# Side-chain swaps in a minibinder against a Microbulbifer sulfur transferase

The starting design is a 70-residue minibinder that rests two helices and its N-terminal loop against a TIGR01244 family sulfur transferase from an unclassified Microbulbifer.

Target: MNIKQLDEQVSVSEHIACESMVPLAQSGVQVVVCNCPEGESETHPSYVDMEQAALAVGIKFVAIPFTRGRMMRNHCEAFRDVLLEGDKVHAFCRTGNRSSQVWAGAKVLMGADKKQLNSQAQAAGFDIGAVLISIEP

Starting binder: QREAVENLVASMSRRSIREFRRLARRFARRKGIDELEGSQIAYEMYKQLRRSGKSVRAAIRALAREVRRQ

Here is the predicted structure of the unmutated complex.
């Protein structure tokens, strides 16, 4: 599992296995967000299996799915609502790219500095330019 | 790749960002899609134009031509 830290609260990765909930909980993750639609990959666990694995270790599982290139403002608002709880969050999709974009959108809605967001995403290897240009609080 | 991301965002003036947004909104209206979806598509086109060697202004002008074709 290749985890990239975006900021103090949020990490992102590619697809995770149900077994990955254990080390995520041990690192202090309290919420796991899935940003890819169920069934997008034949081999990825179902939402039910992921939710059960998360529950077993005290992690809340949240699905905010969208297909690549189809992020809408309401996805960013949902992610923002997760972040506003203050919990430590891990988000994932196929490559982590969608998760980094929805994180950036949520942070913009919360008033975060766009230059800092770009620097954080770039350090993690993600291009959030579409989000930074397009979304306003 | 990381350098490209940094340059694309940091090199756009406020005027260029406003023009990009105007074009993205027009594209979204013509396609009947959500504004953010339209912006994502427009940004990918803009990225390709910049990677082909075009300046910010030249890429915006080329994007404007693409939007008109839609």
């Amino acid at each position: 599992m290749n985890i990239k830290q975006l900021d103090e609260q949020v990490s992102v990765s590619e697809h995770i296995a149900c077994e990955s909930m254990v080390p995520l909980a041990q690192s202090g993750v309290q919420v796991v967000v899935c940003n890819c639609p169920e069934g997008e990959s034949e081999t990825h666990p179902s939402y039910v299996d992921m939710e059960q694995a998360a529950l077993a270790v005290g992690i809340k599982f949240v699905a905010i799915p969208f297909t690549r290139g189809r992020m809408m403002r309401n996805h960013c608002e949902a992610f923002r609502d997760v972040l506003l709880e203050g919990d430590k969050v891990h988000a994932f999709c196929r490559t982590g790219n969608r998760s980094s974009q929805v994180w950036a959108g949520a942070k913009v809605l919360m008033g975060a500095d766009k230059k800092q967001l770009n620097s954080q995403a770039q350090a993690a290897g993600f291009d959030i330019g579409a989000v930074l240009i397009s979304i306003e609080p | 790749q990381r350098e490209a991301v940094e340059n694309l965002v940091a090199s756009m003036s406020r005027r260029s960002i406003r023009e990009f947004r105007r074009l993205a909104r027009r594209f979204a209206r013509r396609k009947g899609i959500d504004e953010l979806e339209g912006s994502q598509i427009a940004y990918e086109m803009y990225k390709q134009l910049r990677r082909s060697g075009k300046s910010v202004r030249a890429a915006i002008r080329a994007l404007a031509r693409e939007v008109r074709r839609q």

Binder helix 2 spans two target patches. At one, binder L36, E37 and Q40, with D34 from the preceding loop, cover target G69 to M72. At the other, binder Y43 lies across target G129, A130 and I133 and hydrogen bonds to target D127, which also pairs with binder K47. From binder helix 1, F20 and R21 reach target I133.

All structures here are model-generated, and their binding effects are predicted, not measured. Each mutant is built on the incumbent, the best design so far, and compared with it.

## D to W at position 34, Y to L at position 43

The predicted interaction loses a great deal of strength against the starting design. The mutant has no reliable pose, so its contacts are unknown. Leucine cannot reproduce the hydrogen bond from binder Y43 to target D127, and tryptophan may be too bulky beside target M72. Either swap could be responsible.

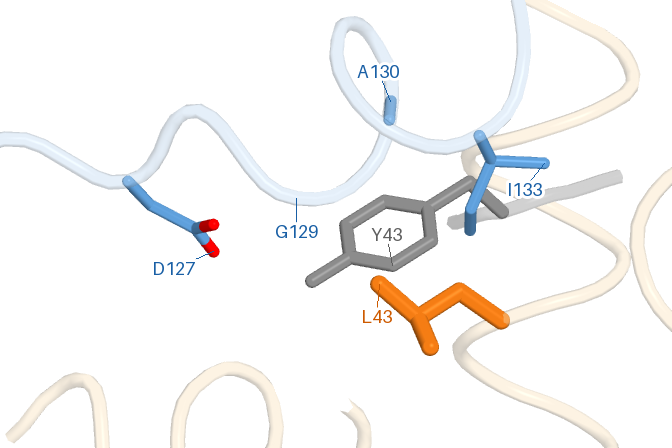
Y to L at binder position 43, with the old side chain gray, the new one orange, and target D127, G129, A130 and I133 blue. In every panel, a dashed line is a polar contact in that particular model; the description keeps to bonds found in a majority of the models.

## R to K at position 2, R to Y at position 21

This mutant is expected to be a far worse binder, and it cannot be placed with confidence. In the incumbent, binder R2 touches target Q122, while binder R21 hydrogen bonds to the target I133 backbone and pairs with target E136. Lysine retains a positive charge and tyrosine does not, making position 21 the likelier cause.

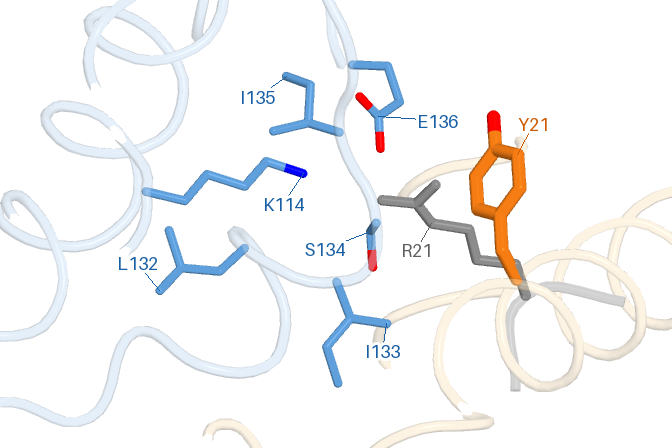
R to Y at binder position 21, near target I133, E136 and their neighbors.

## I to R at position 41, M to R at position 45

The two arginines are predicted to make the binder stickier, and the mutant becomes the incumbent. Binder position 41 merely trades a glancing contact with target R70 for one with G69, and position 45 has no lasting partner before or after. Elsewhere, binder E37 gains a salt bridge to target R70, and binder S39 moves its hydrogen bond from target S134 to the A130 backbone. The benefit may therefore be indirect.

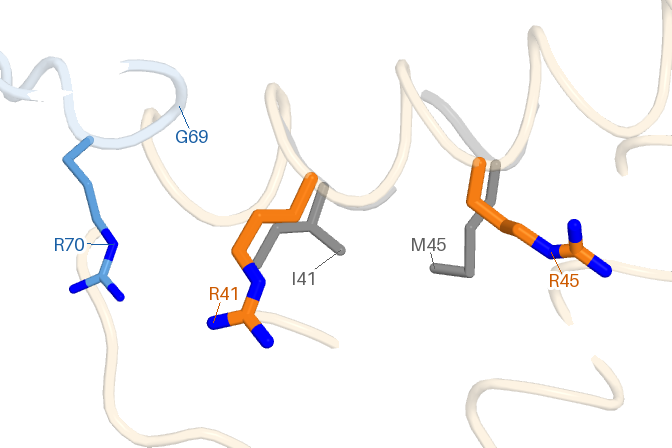
I to R at binder position 41 and M to R at 45, with target G69 and R70.

## L to F at position 36, Y to W at position 43

With these larger side chains, the modelled interaction is much weaker than the incumbent's. Binder F36 keeps target M71 and M72 and adds R73, C76 and I135. Binder W43 still covers target G129, A130 and I133 but loses D127 and the hydrogen bond to it. Broader packing apparently cannot offset that loss or the strain of extra bulk.

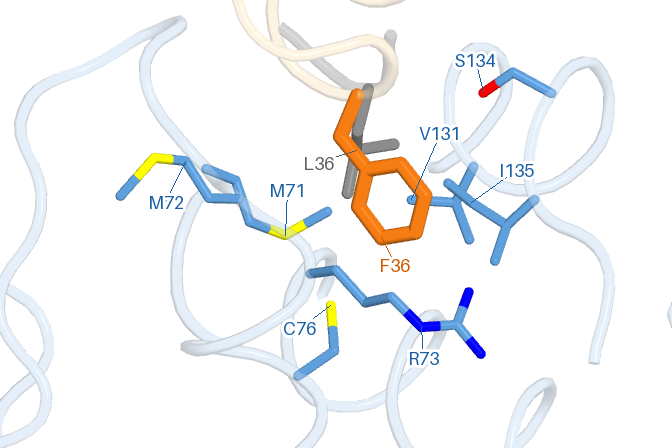
L to F at binder position 36, among target residues including M71, M72, R73, C76 and I135.

## N to R at position 7, K to L at position 47

The prediction for this pair is a worse binder. Binder N7 hydrogen bonds to target N118 and Q122 in the incumbent, whereas the arginine finds no regular partner. Binder L47 only grazes target D127, where lysine forms a salt bridge. Both swaps remove polar contacts, and either may matter.

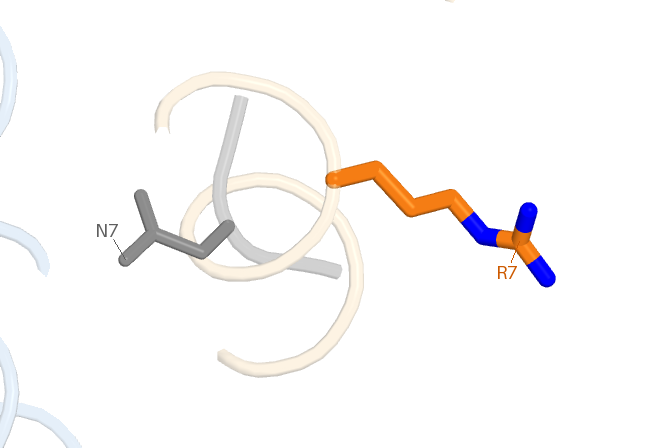
N to R at binder position 7, with the old binder overlaid on the new pose and no target residue near enough to draw.

## V to S at position 9, E to L at position 35, Y to N at position 43

These swaps leave the binder less sticky in the model. Binder V9 sits against target G129 and I133, but serine only skims the surface. Binder N43 keeps just target A130 from the tyrosine's footprint. Binder L35 settles against target S134, while binder D34 leaves target M72. The smaller polar side chains probably cover the patch around target I133 poorly.

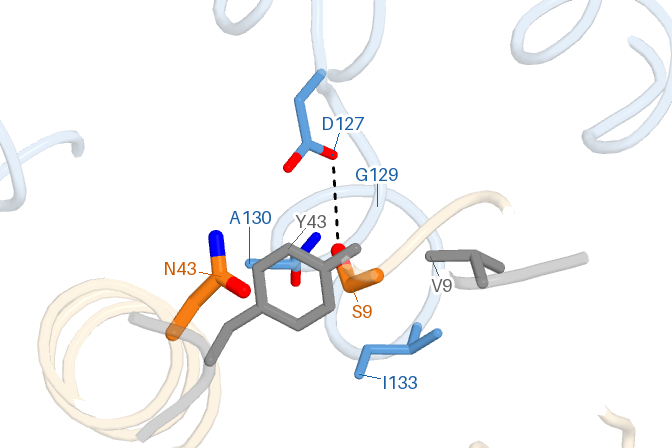
Y to N at binder position 43 and V to S at 9, with target D127, G129, A130 and I133.

## Q to S at position 1, S to D at position 13, S to K at position 52

The computed interaction gains strength over the incumbent, and all three swaps are carried forward. None of these binder positions holds a consistent contact with the target in either design, so the contacts do not explain the gain.

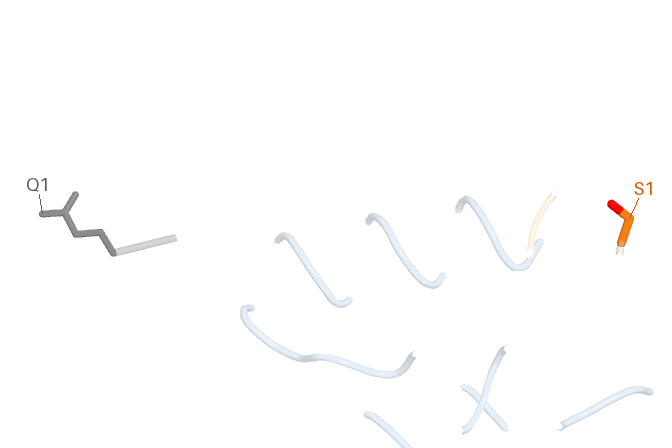
Q to S at binder position 1, with the old binder overlaid on the new pose and no target residue within drawing range.

## D to M at position 34, E to T at position 37

A far worse binder is predicted, with no dependable pose. In the incumbent, binder D34 leans on target M72 and binder E37 forms a salt bridge with target R70. Removing both acids plausibly spoils the charge match with a stretch that carries target R70 and R73.

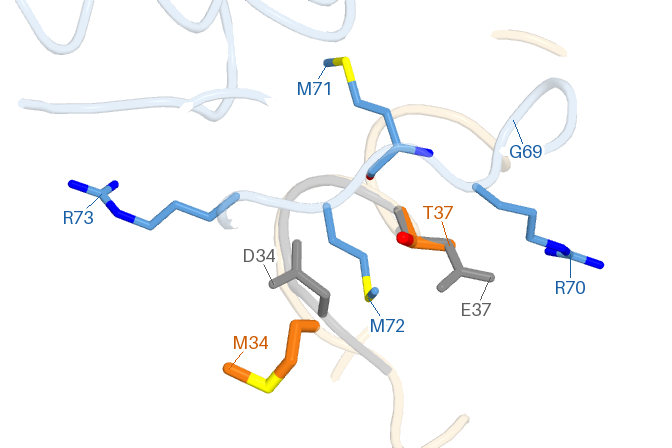
E to T at binder position 37 and D to M at 34, overlaid on the earlier pose beside target G69 to R73.

## E to R at position 35, S to F at position 39

Together, these swaps lower the binder's predicted stickiness. Binder R35 gains a hydrogen bond to the target S134 backbone, and binder F39 presses on target I133 and S134 but gives up serine's bond to the A130 backbone. Binder L8 leaves target N118 and L132, and binder L36 exchanges target V131 for I135. The ring may be nudging its neighbors out of place.

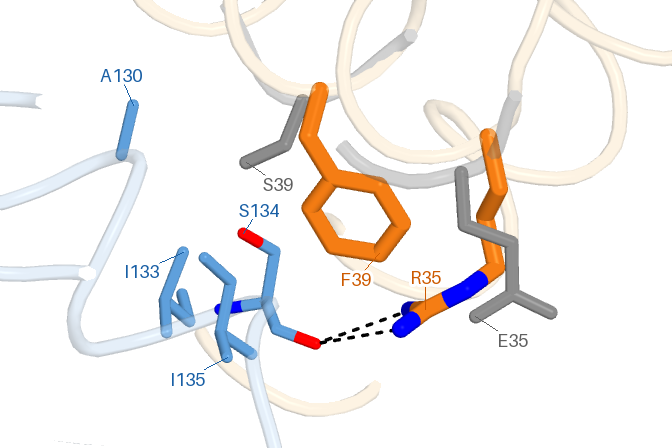
S to F at binder position 39 and E to R at 35, with target A130, I133, S134 and I135.

## R to I at position 21, Q to N at position 40, Y to H at position 43

The predicted interaction weakens sharply, and no trustworthy pose emerges. Each replaced binder residue makes a hydrogen bond in the incumbent: R21 to the target I133 backbone, Q40 to the target M71 backbone, and Y43 to target D127. Isoleucine's side chain cannot make one, and the shorter asparagine and histidine may not reach.

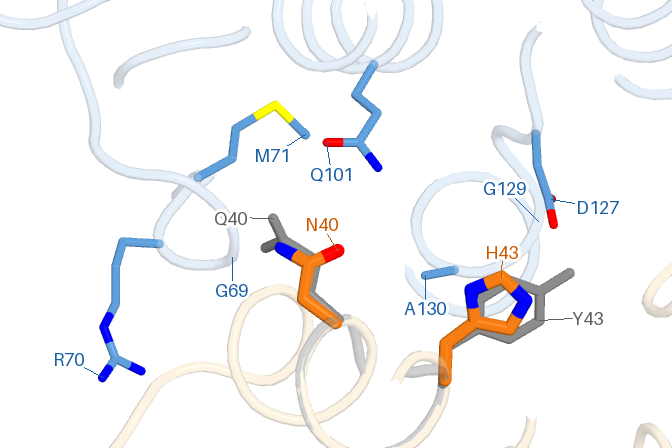
Y to H at binder position 43 and Q to N at 40, overlaid on the earlier pose near target G69, M71, D127 and A130.

## M to Y at position 12, Y to Q at position 43

This mutant is expected to bind far less well, and its placement is uncertain. Binder M12 only brushes target I133 in the incumbent, so there is more contact to lose at position 43. Glutamine can hydrogen bond but has no ring to lay over target G129 and A130, although crowding from binder Y12 could also contribute.

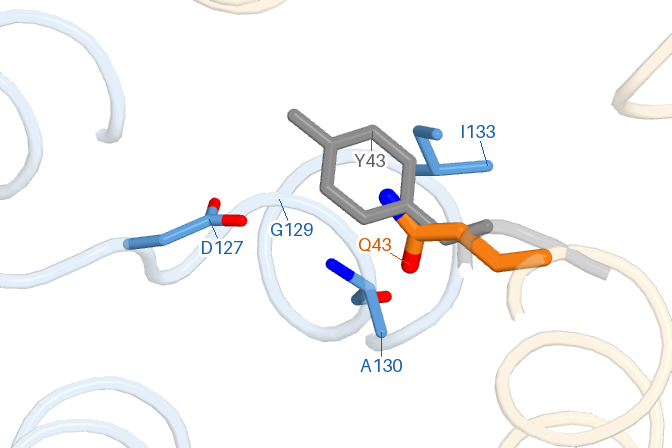
Y to Q at binder position 43, facing target D127, G129, A130 and I133.

## A to V at position 24, D to E at position 34

The pair renders the modelled binder stickier, and both swaps join the incumbent. Binder E34 keeps the contact with target M72 and adds a hydrogen bond to the target R73 backbone, plausibly through its longer reach. Binder V24, like the alanine, has no regular target contact but might steady the fold. Binder V9 also picks up target G129, and binder M12 closes on target I133. Neither swap can be credited alone.

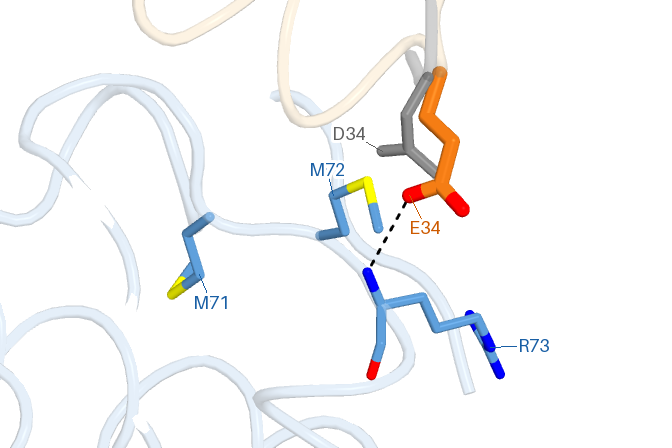
D to E at binder position 34, beside target M71, M72 and R73.

## V to Y at position 5, L to M at position 36, Y to K at position 43

The computed interaction is far weaker than the incumbent's, and the pose is unresolved. Binder V5 has no stable contact to lose, but binder L36 fits against target M71, M72 and V131, where methionine may sit differently. Lysine at position 43 could in principle pair with target D127, yet it lacks the tyrosine's flat packing surface.

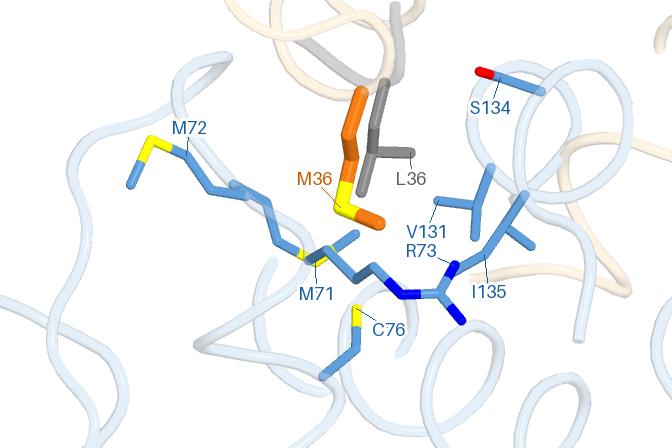
L to M at binder position 36, overlaid on the earlier pose near target M71, M72, V131 and S134.

## E to V at position 34, L to F at position 36

The prediction is a much poorer binder. The pose shifts, with binder V34 meeting target R70 instead of M72 and R73. Binder F36 loses target M72 and its backbone's hydrogen bond to target S134, moving toward G69, Q101 and A130. Binder R21 and E37 gain contacts, but binder V9 and M12 lose target I133. The phenyl ring may not fit the leucine's seat, and valine cannot replace the glutamate's hydrogen bond.

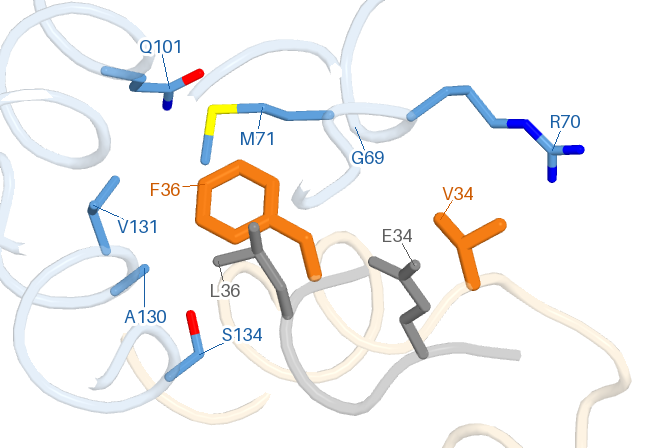
L to F at binder position 36 and E to V at 34, with target residues including R70, M71, Q101 and V131.

## N to S at position 7, R to I at position 41

These swaps leave predicted stickiness about the same, and the incumbent stays. Binder N7 has no persistent contact in this incumbent, nor does its replacement. Binder R41 lies against target R70, close to a like charge, while isoleucine just grazes target G69. Lost packing and relieved repulsion may cancel, and R41 appears dispensable here.

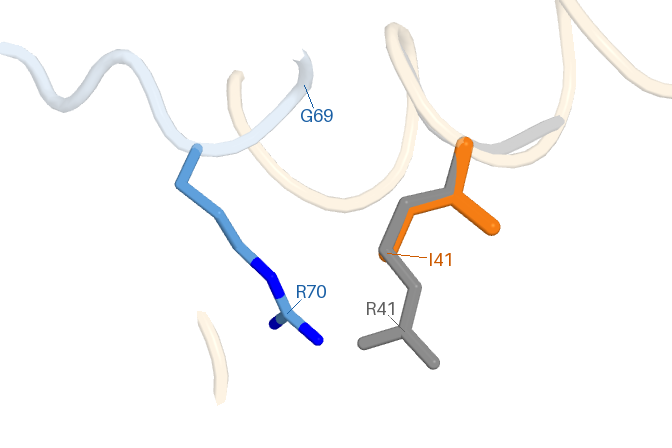
R to I at binder position 41, next to target G69 and R70.

## R to H at position 41, Y to N at position 43

The modelled interaction loses a great deal of strength. Binder H41 scarcely reaches target G69 and gives up the arginine's contact with R70. Binder N43 preserves the hydrogen bond to target D127 but packs only against A130. Binder L8 gains target G129, while binder M12 and E34 lose their packing against target I133 and M72, respectively. Since position 41 seems tolerant, the likely lesson is that the hydrogen bond alone cannot stand in for tyrosine.

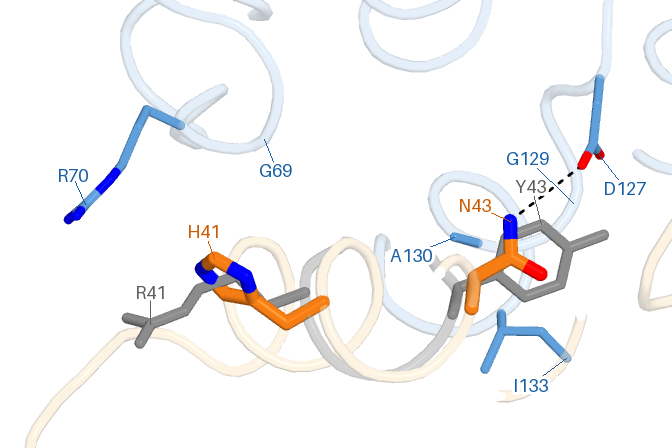
Y to N at binder position 43 and R to H at 41, with target G69, R70, D127, G129, A130 and I133.

## The final design and what the target wants

The best design is the mutant that adds A to V at position 24 and D to E at position 34. It also carries binder S1, D13, R41, R45 and K52 from earlier swaps. It is predicted to bind far better than the start, with a confidently modelled interface.

Final binder: SREAVENLVASMDRRSIREFRRLVRRFARRKGIEELEGSQRAYERYKQLRRKGKSVRAAIRALAREVRRQ

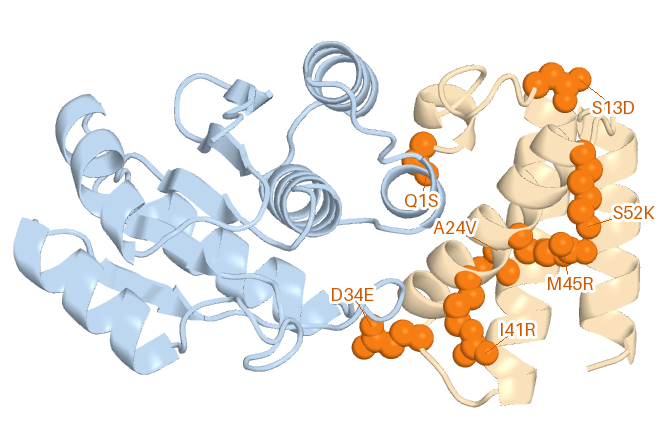
The final complex, with the target pale blue, the binder pale orange and side chains that differ from the start as orange spheres.

Along target D127 to E136, the predictions favor a tyrosine at binder position 43, combining flat packing with a hydrogen bond to target D127. Every mutant replacing it fares worse, though each also carries other swaps. They also favor positive side chains at binder positions 21 and 47, opposite target E136 and D127, and a small hydrogen bond donor at 39. Hydrophobic binder V9, M12 and F20 surround target I133.

Along target G69 to R73, the favored binder has acids at positions 34 and 37, a leucine at 36 against the target's methionines, and a glutamine at 40 that reaches the target M71 backbone.

The predictions argue against aromatic bulk at binder positions 36 and 39 and against stripping out salt bridges or hydrogen bonds, even where new packing appears. They favor keeping the central contacts while varying the rim and positions away from the interface.